Q: A phenylalanine sits on a helix of the target, a Desulfurobacteriaceae phosphoesterase, facing a minibinder of 64 residues.

The target sequence is: MKIAVVSDSHDNLSKIEEFAKIVNSEDIDLVIHCGDFVSPFSIKLLLSKLKCDFIGVFGNNDGEVAGLLKISGGLLEKTPIYKEIDGKRFAIMHEPFFVDSLSKSADFDYILYGHTHKLDTRVINGCQIINPGELCGYLTGKSTFVILDTFQRFVEVRVL

The starting binder is: LEDLIKELKEIMKNSSGDAFMVREAKRMLELILNGDYSDEEKEERIEFLIQTMKEYQEEERKNQ

Predicted complex (target, then binder):
């Protein structure tokens, strides 16, 4: 299963569109967004463009929960969330809570987070940690996301 | 471009009851107008805001 992991899009509409175009042109089964969309319009834009399934969590700048839930059709969840996807155990969060401890616990195959705007692709005790960096590019000057393949256990950083 | 800005502002003025959506539409309009976009790109973005506001208003009406 191919999953695109993205975070911290911060209303950069051009990068959101470019991201969605790339995802749609490849065999991506699911987008996981680790939070900080900010406006309902950026969420709506992303969801209107994507052809695959979507999971998203609220970030620390996603403060209008009721409105964002409504415009997203209920697809945003309060962090942290734990899901089994393609037989793999995922922890998905925005702010990194106990990432090192969780990675060592052997309870998770993947730990996904955002917030720091900084790429992280470490493997600890067989657990793949992913921060996809920022989609917006405002803090680092680089717009990134990550493609993971749960079958081949492959991780690739993409730069936009 | 000016006609689309006027249309969006009219929708925001006539939006009943959702200060959040209106505030965010205003902020996004400023972001679009001040952004490094061509006039064509600005029009596409503003049309998207207009359509999104209309869809949101329709969903609010259905929930009454």

How do the two meet?

A: That phenylalanine is the target's Phe41, and side chains from the binder's second and third helices surround it. The target's Leu13 and Pro40 add nonpolar surface, while its Asp11, Glu17, Lys44, Glu64 and Lys70 offer charges. Every structure and binding outcome here comes from prediction, and none is measured.

Q: I'm tempted to drop the binder variant R27W/L31F from the panel. Would that mean missing a better binder?

A: No, drop it; predicted binding declines sharply. On the binder's second helix, Arg27 forms a salt bridge with the target's Asp11, which Leu31 only grazes. With both replaced by aromatics, no reliable complex emerges. Lost charge pairing or added bulk could be responsible, but the mutations can't be judged separately.

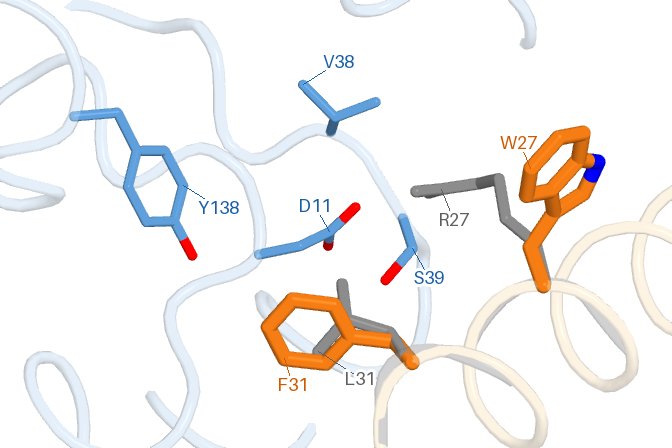
R27W/L31F is shown near the target's Asp11, Val38, Ser39 and Tyr138, with old side chains gray, new ones orange and target residues blue. Dashes in these pictures mark polar contacts in a single prediction; the text counts only contacts that most of the models share.

Q: Is the M28A variant predicted to strengthen or weaken binding?

A: Predicted to weaken it greatly. Met28, on the same helix, lies across the target's Asp11, Leu13, Ser39 and Phe41. With alanine, the binder finds no convincing placement. The long, flexible methionine probably fills a space that a methyl group leaves empty.

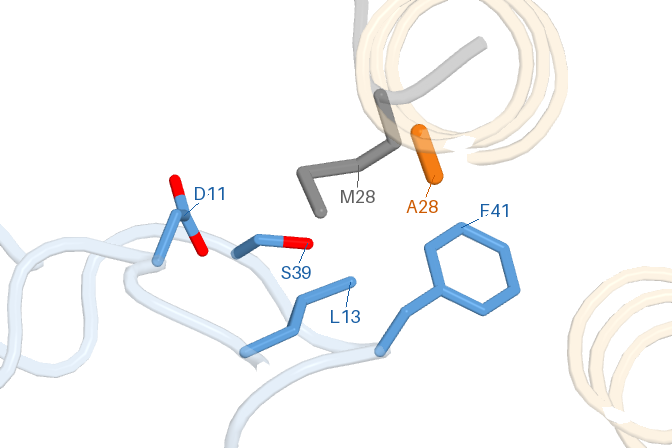
M28A is shown with the target's Asp11, Leu13, Ser39 and Phe41.

Q: Does R45F give better affinity than the current lead, which is still the starting design?

A: Yes, much better predicted affinity, and it becomes the current lead. Arg45, on the binder's third helix, touches the target's Leu13, hydrogen-bonds to Ser14 and pairs with Glu17. Phenylalanine gives up the polar bonds and rests against those same residues. Covering Leu13 with a rigid, nonpolar ring seems to be worth more than bonds for which water competes.

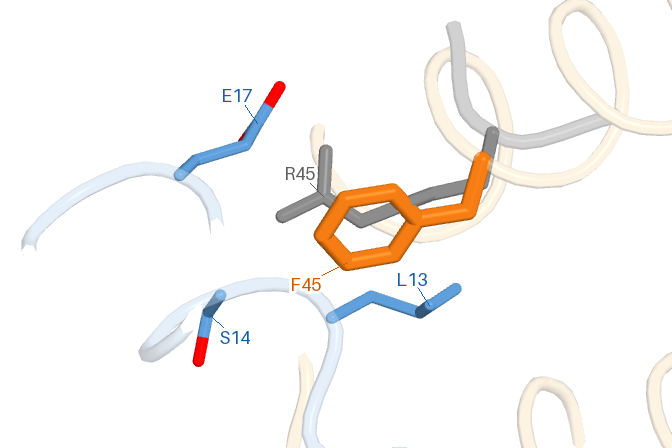
R45F is shown with the target's Leu13, Ser14 and Glu17.

Q: Would leaving out E30A cost me a better binder?

A: No, it is predicted to bind about the same, so the lead keeps Glu30. Neither glutamate nor alanine at this second-helix position makes lasting contact with the target.

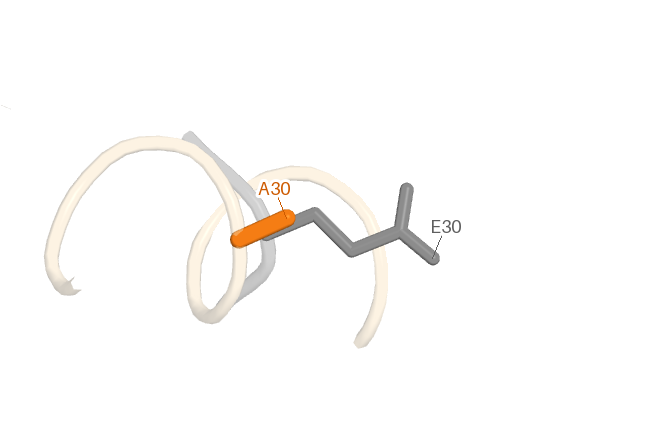
E30A is shown with no target residue close enough to be drawn.

Q: Should T52I strengthen or weaken binding?

A: Neither; predicted binding stays about the same, and it isn't adopted. Thr52, on the third helix, sits against the target's Phe41 and Lys44, as does isoleucine, although the binder's Phe48 loses touch with Phe41. Either branched side chain appears adequate here.

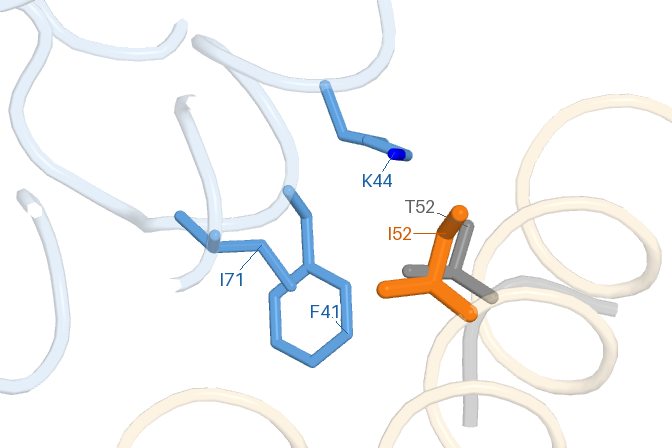
T52I is shown with the target's Phe41, Lys44 and Ile71.

Q: Does L49G give better affinity than the current lead?

A: No, far poorer predicted affinity. Leu49, on the third helix, presses against the target's Phe41, which glycine hardly reaches. The binder's Met28 also loses the target's Asp11 and Ser39, and its Phe45 loses Ser14. Glycine probably leaves a cavity and loosens the helix, unsettling its neighbours.

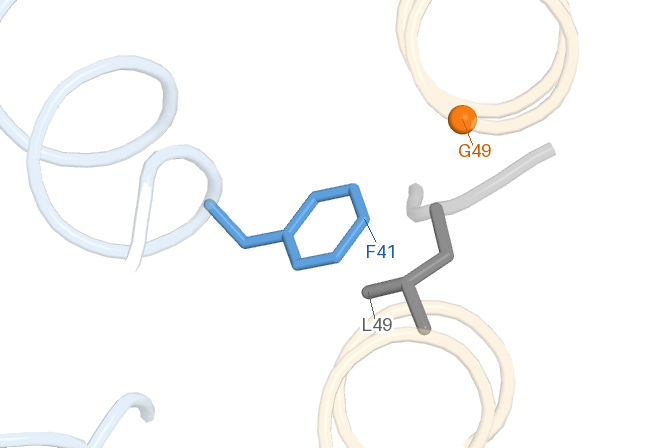
L49G is shown with the target's Phe41.

Q: If I drop L49I, do I miss a better binder?

A: No, it is expected to bind about the same, and Leu49 stays. Isoleucine preserves the contact with the target's Phe41, though the binder's Phe48 slips off that ring. Similar nonpolar volume seems to do the job despite the different branching.

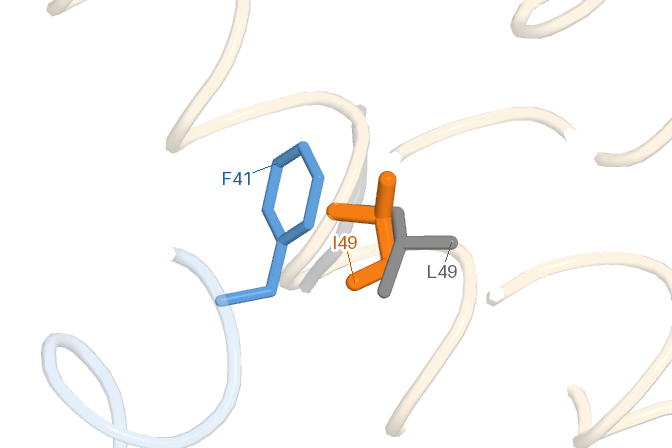
L49I is shown with the target's Phe41.

Q: Is E24H predicted to strengthen or weaken binding?

A: Predicted to weaken it. Glu24, on the second helix, lies against the target's Pro40 and Phe41. Histidine keeps these contacts, reaches the target's Ser39 and hydrogen-bonds to its Glu64. That looks like a gain, so the contacts don't explain the decline.

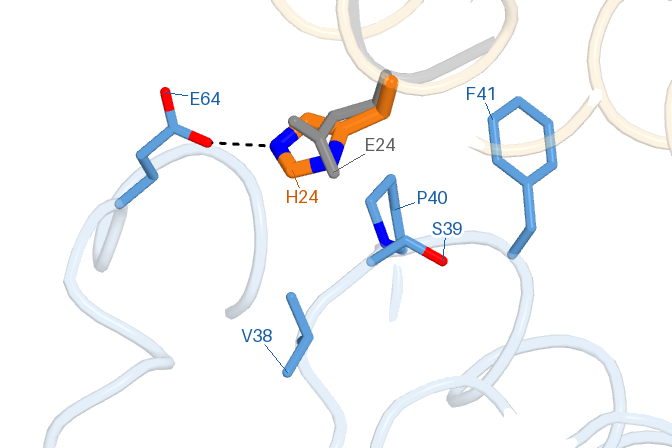
E24H is shown with the target's Val38, Ser39, Pro40, Phe41 and Glu64.

Q: Does L31M/E55I improve on the current lead's affinity?

A: No, predicted affinity is far poorer. Methionine settles against the target's Asp11, which Leu31 only skims. On the third helix, Glu55 is just within reach of the target's Lys44, while isoleucine makes no lasting contact. The binder's Phe48 also leaves the target's Phe41, but that happens in harmless variants too. Removing an acid near a lysine may matter, though neither mutation can be singled out.

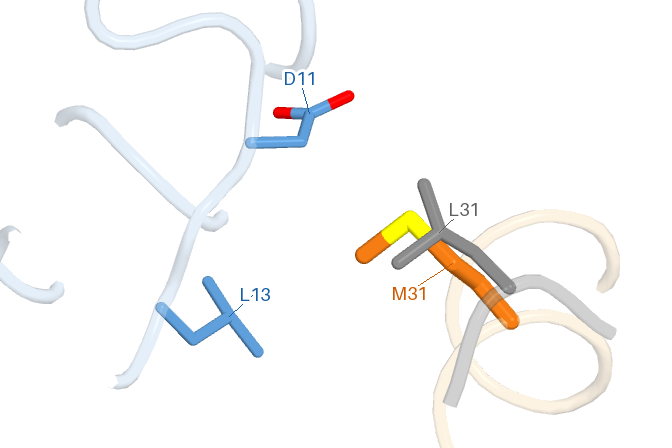
L31M is shown with the target's Asp11 and Leu13.

Q: I'm inclined to cut E41I. Would I be losing a better binder?

A: No, modelled binding is about the same, so it isn't carried forward. The binder's Glu41, on the third helix, only brushes the target's Ser14, and isoleucine has no steady partner. This position seems too peripheral for the swap to matter.

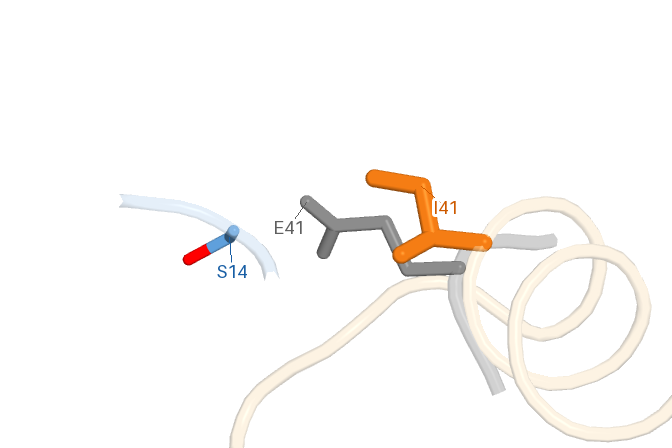
E41I is shown with the target's Ser14.

Q: Is L49Y expected to strengthen or weaken binding?

A: To weaken it greatly. Where Leu49 fits against the target's Phe41, tyrosine yields no dependable binding arrangement. Its larger ring and hydroxyl probably can't be accommodated. Taken with glycine and isoleucine, this suggests a space sized for a medium aliphatic side chain.

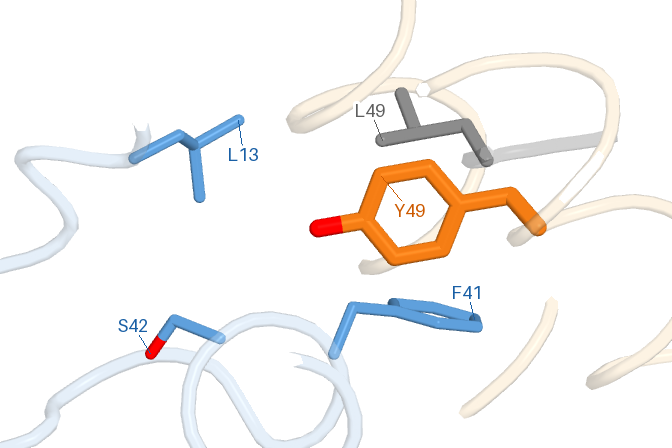
L49Y is shown with the target's Leu13, Phe41 and Ser42.

Q: Does E24D give better affinity than the current lead?

A: No, poorer predicted affinity. Aspartate keeps the charge, still touches the target's Phe41 and hydrogen-bonds to its Ser39, but loses Pro40. The binder's Phe20 also leaves Pro40, and its Phe48 leaves Phe41. Since histidine also does worse despite a new hydrogen bond, glutamate's particular length and flexibility may be what suits this spot.

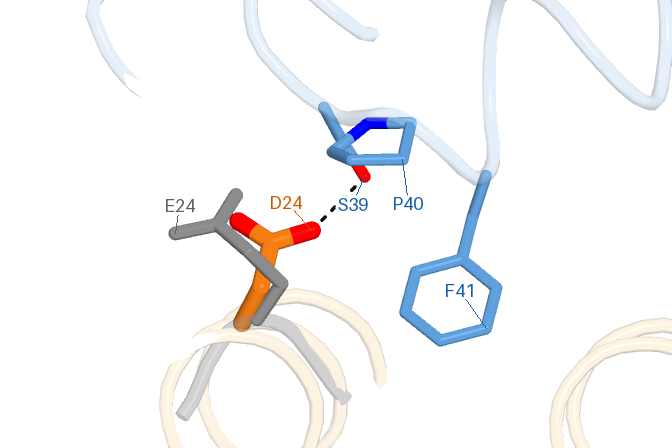
E24D is shown with the target's Ser39, Pro40 and Phe41.

Q: Would dropping Y56E mean missing a better binder?

A: No, it is predicted to bind about the same, and Tyr56 stays. This third-helix tyrosine leans on the target's Lys70. Glutamate forms a salt bridge with that lysine and touches Ile71, but the binder's Glu60 loses its own bridge to Lys70, and its Thr52 loses the target's Lys44. One charge pair seems simply to replace another.

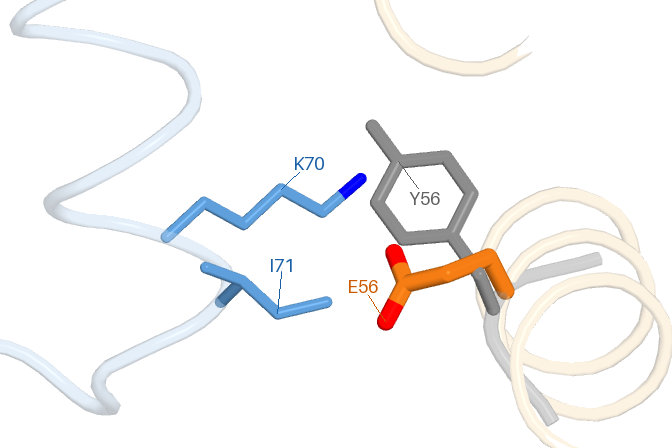
Y56E is shown with the target's Lys70 and Ile71.

Q: Is F20R predicted to strengthen or weaken binding?

A: Neither; predicted binding holds about level, and the lead is unchanged. Phe20, on the second helix, covers the target's Pro40, Glu64, Gly67 and Leu68. Arginine keeps Leu68 and makes a salt bridge with Glu64. Elsewhere, the binder's Asp18 gains the target's Leu68, its Met21 gains Leu69, and its Thr52 hydrogen-bonds to Lys44, while its Tyr56 and Glu60 let go of Lys70. The gains and losses plausibly cancel.

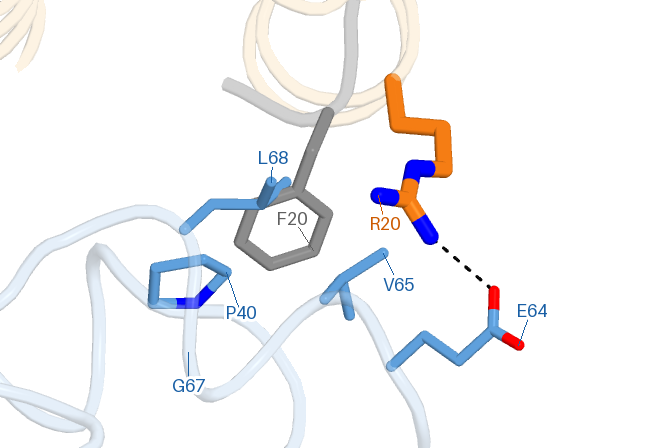
F20R is shown with the target's Pro40, Glu64, Val65, Gly67 and Leu68.

Q: Does F20Y/E44R give better affinity than the current lead?

A: Yes, better predicted affinity, and both mutations join R45F in the lead. Tyrosine keeps the ring's contacts with the target's Pro40, Glu64 and Gly67, though not Leu68. On the third helix, the binder's Glu44 lies close to the target's Glu17, like charge against like, and arginine turns that into a salt bridge. Relieving the repulsion is an appealing explanation, but neither mutation appears alone, so the credit belongs to the pair.

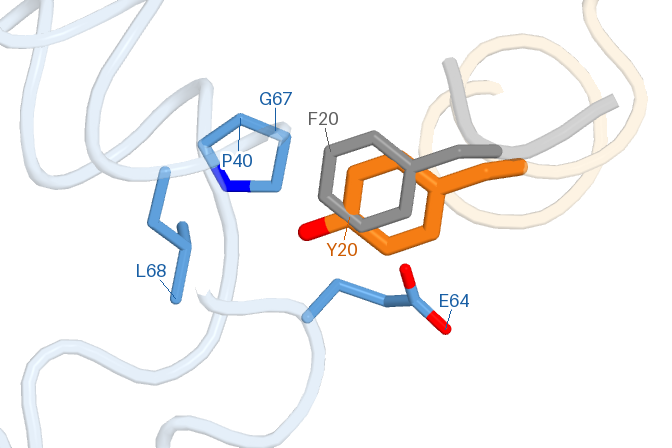
F20Y is shown with the target's Pro40, Glu64, Gly67 and Leu68.

Q: I'm tempted to drop L31H. Would that mean missing a better binder?

A: Yes, keep it; it is predicted to bind better and takes over as the lead. Where Leu31 scarcely meets the target's Asp11, histidine rests against it and hydrogen-bonds to its backbone. The binder's Tyr37, in a loop, also gains hydrogen bonds to the backbone of the target's Asp11 and Leu13, and lies against Leu13. A ring that can hydrogen-bond seems to suit this stretch of accessible backbone. The earlier phenylalanine and methionine here came with other mutations, so they offer no clean comparison.

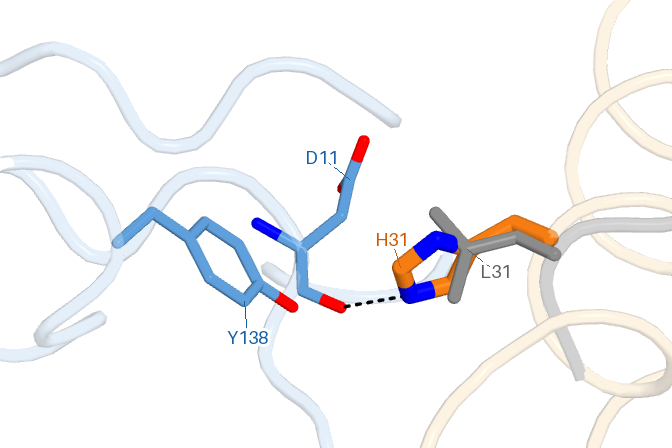
L31H is shown with the target's Asp11 and Tyr138.

Q: Which design is best overall?

A: The one carrying F20Y/L31H/E44R/R45F, which has a confidently modelled interface and is predicted to bind far better than the start.

Its sequence is: LEDLIKELKEIMKNSSGDAYMVREAKRMLEHILNGDYSDEEKERFIEFLIQTMKEYQEEERKNQ

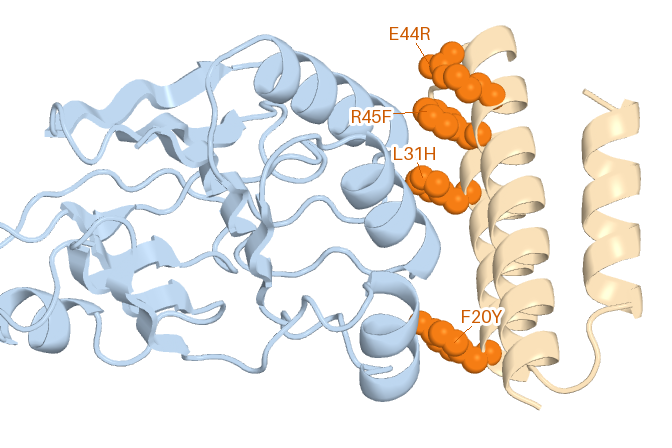
The whole final complex is shown with the target pale blue, the binder pale orange and the side chains that differ from the start as orange spheres.

Q: What does this target want from a binder?

A: The predictions favor close, well-sized packing around the target's Phe41 and Leu13. On the binder, that means a long nonpolar side chain like Met28, leucine or isoleucine at 49, an aromatic ring at 45, and glutamate at 24 beside the target's Pro40.

Around that core, they favor histidine at binder position 31 to bond with the target's backbone, and Tyr20 together with Arg44, which pairs with the target's Glu17. The binder's Arg27 and Glu55 are prudent to keep near the target's Asp11 and Lys44, although each changes only alongside another mutation. Binder positions 30, 41, 52 and 56 tolerate the replacements tried, as does 20 with arginine.

The predictions argue against shrinking binder positions 28 or 49, putting a large ring at 49, or trading Glu24 for histidine or aspartate. An extra hydrogen bond or salt bridge does not by itself assure better predicted binding.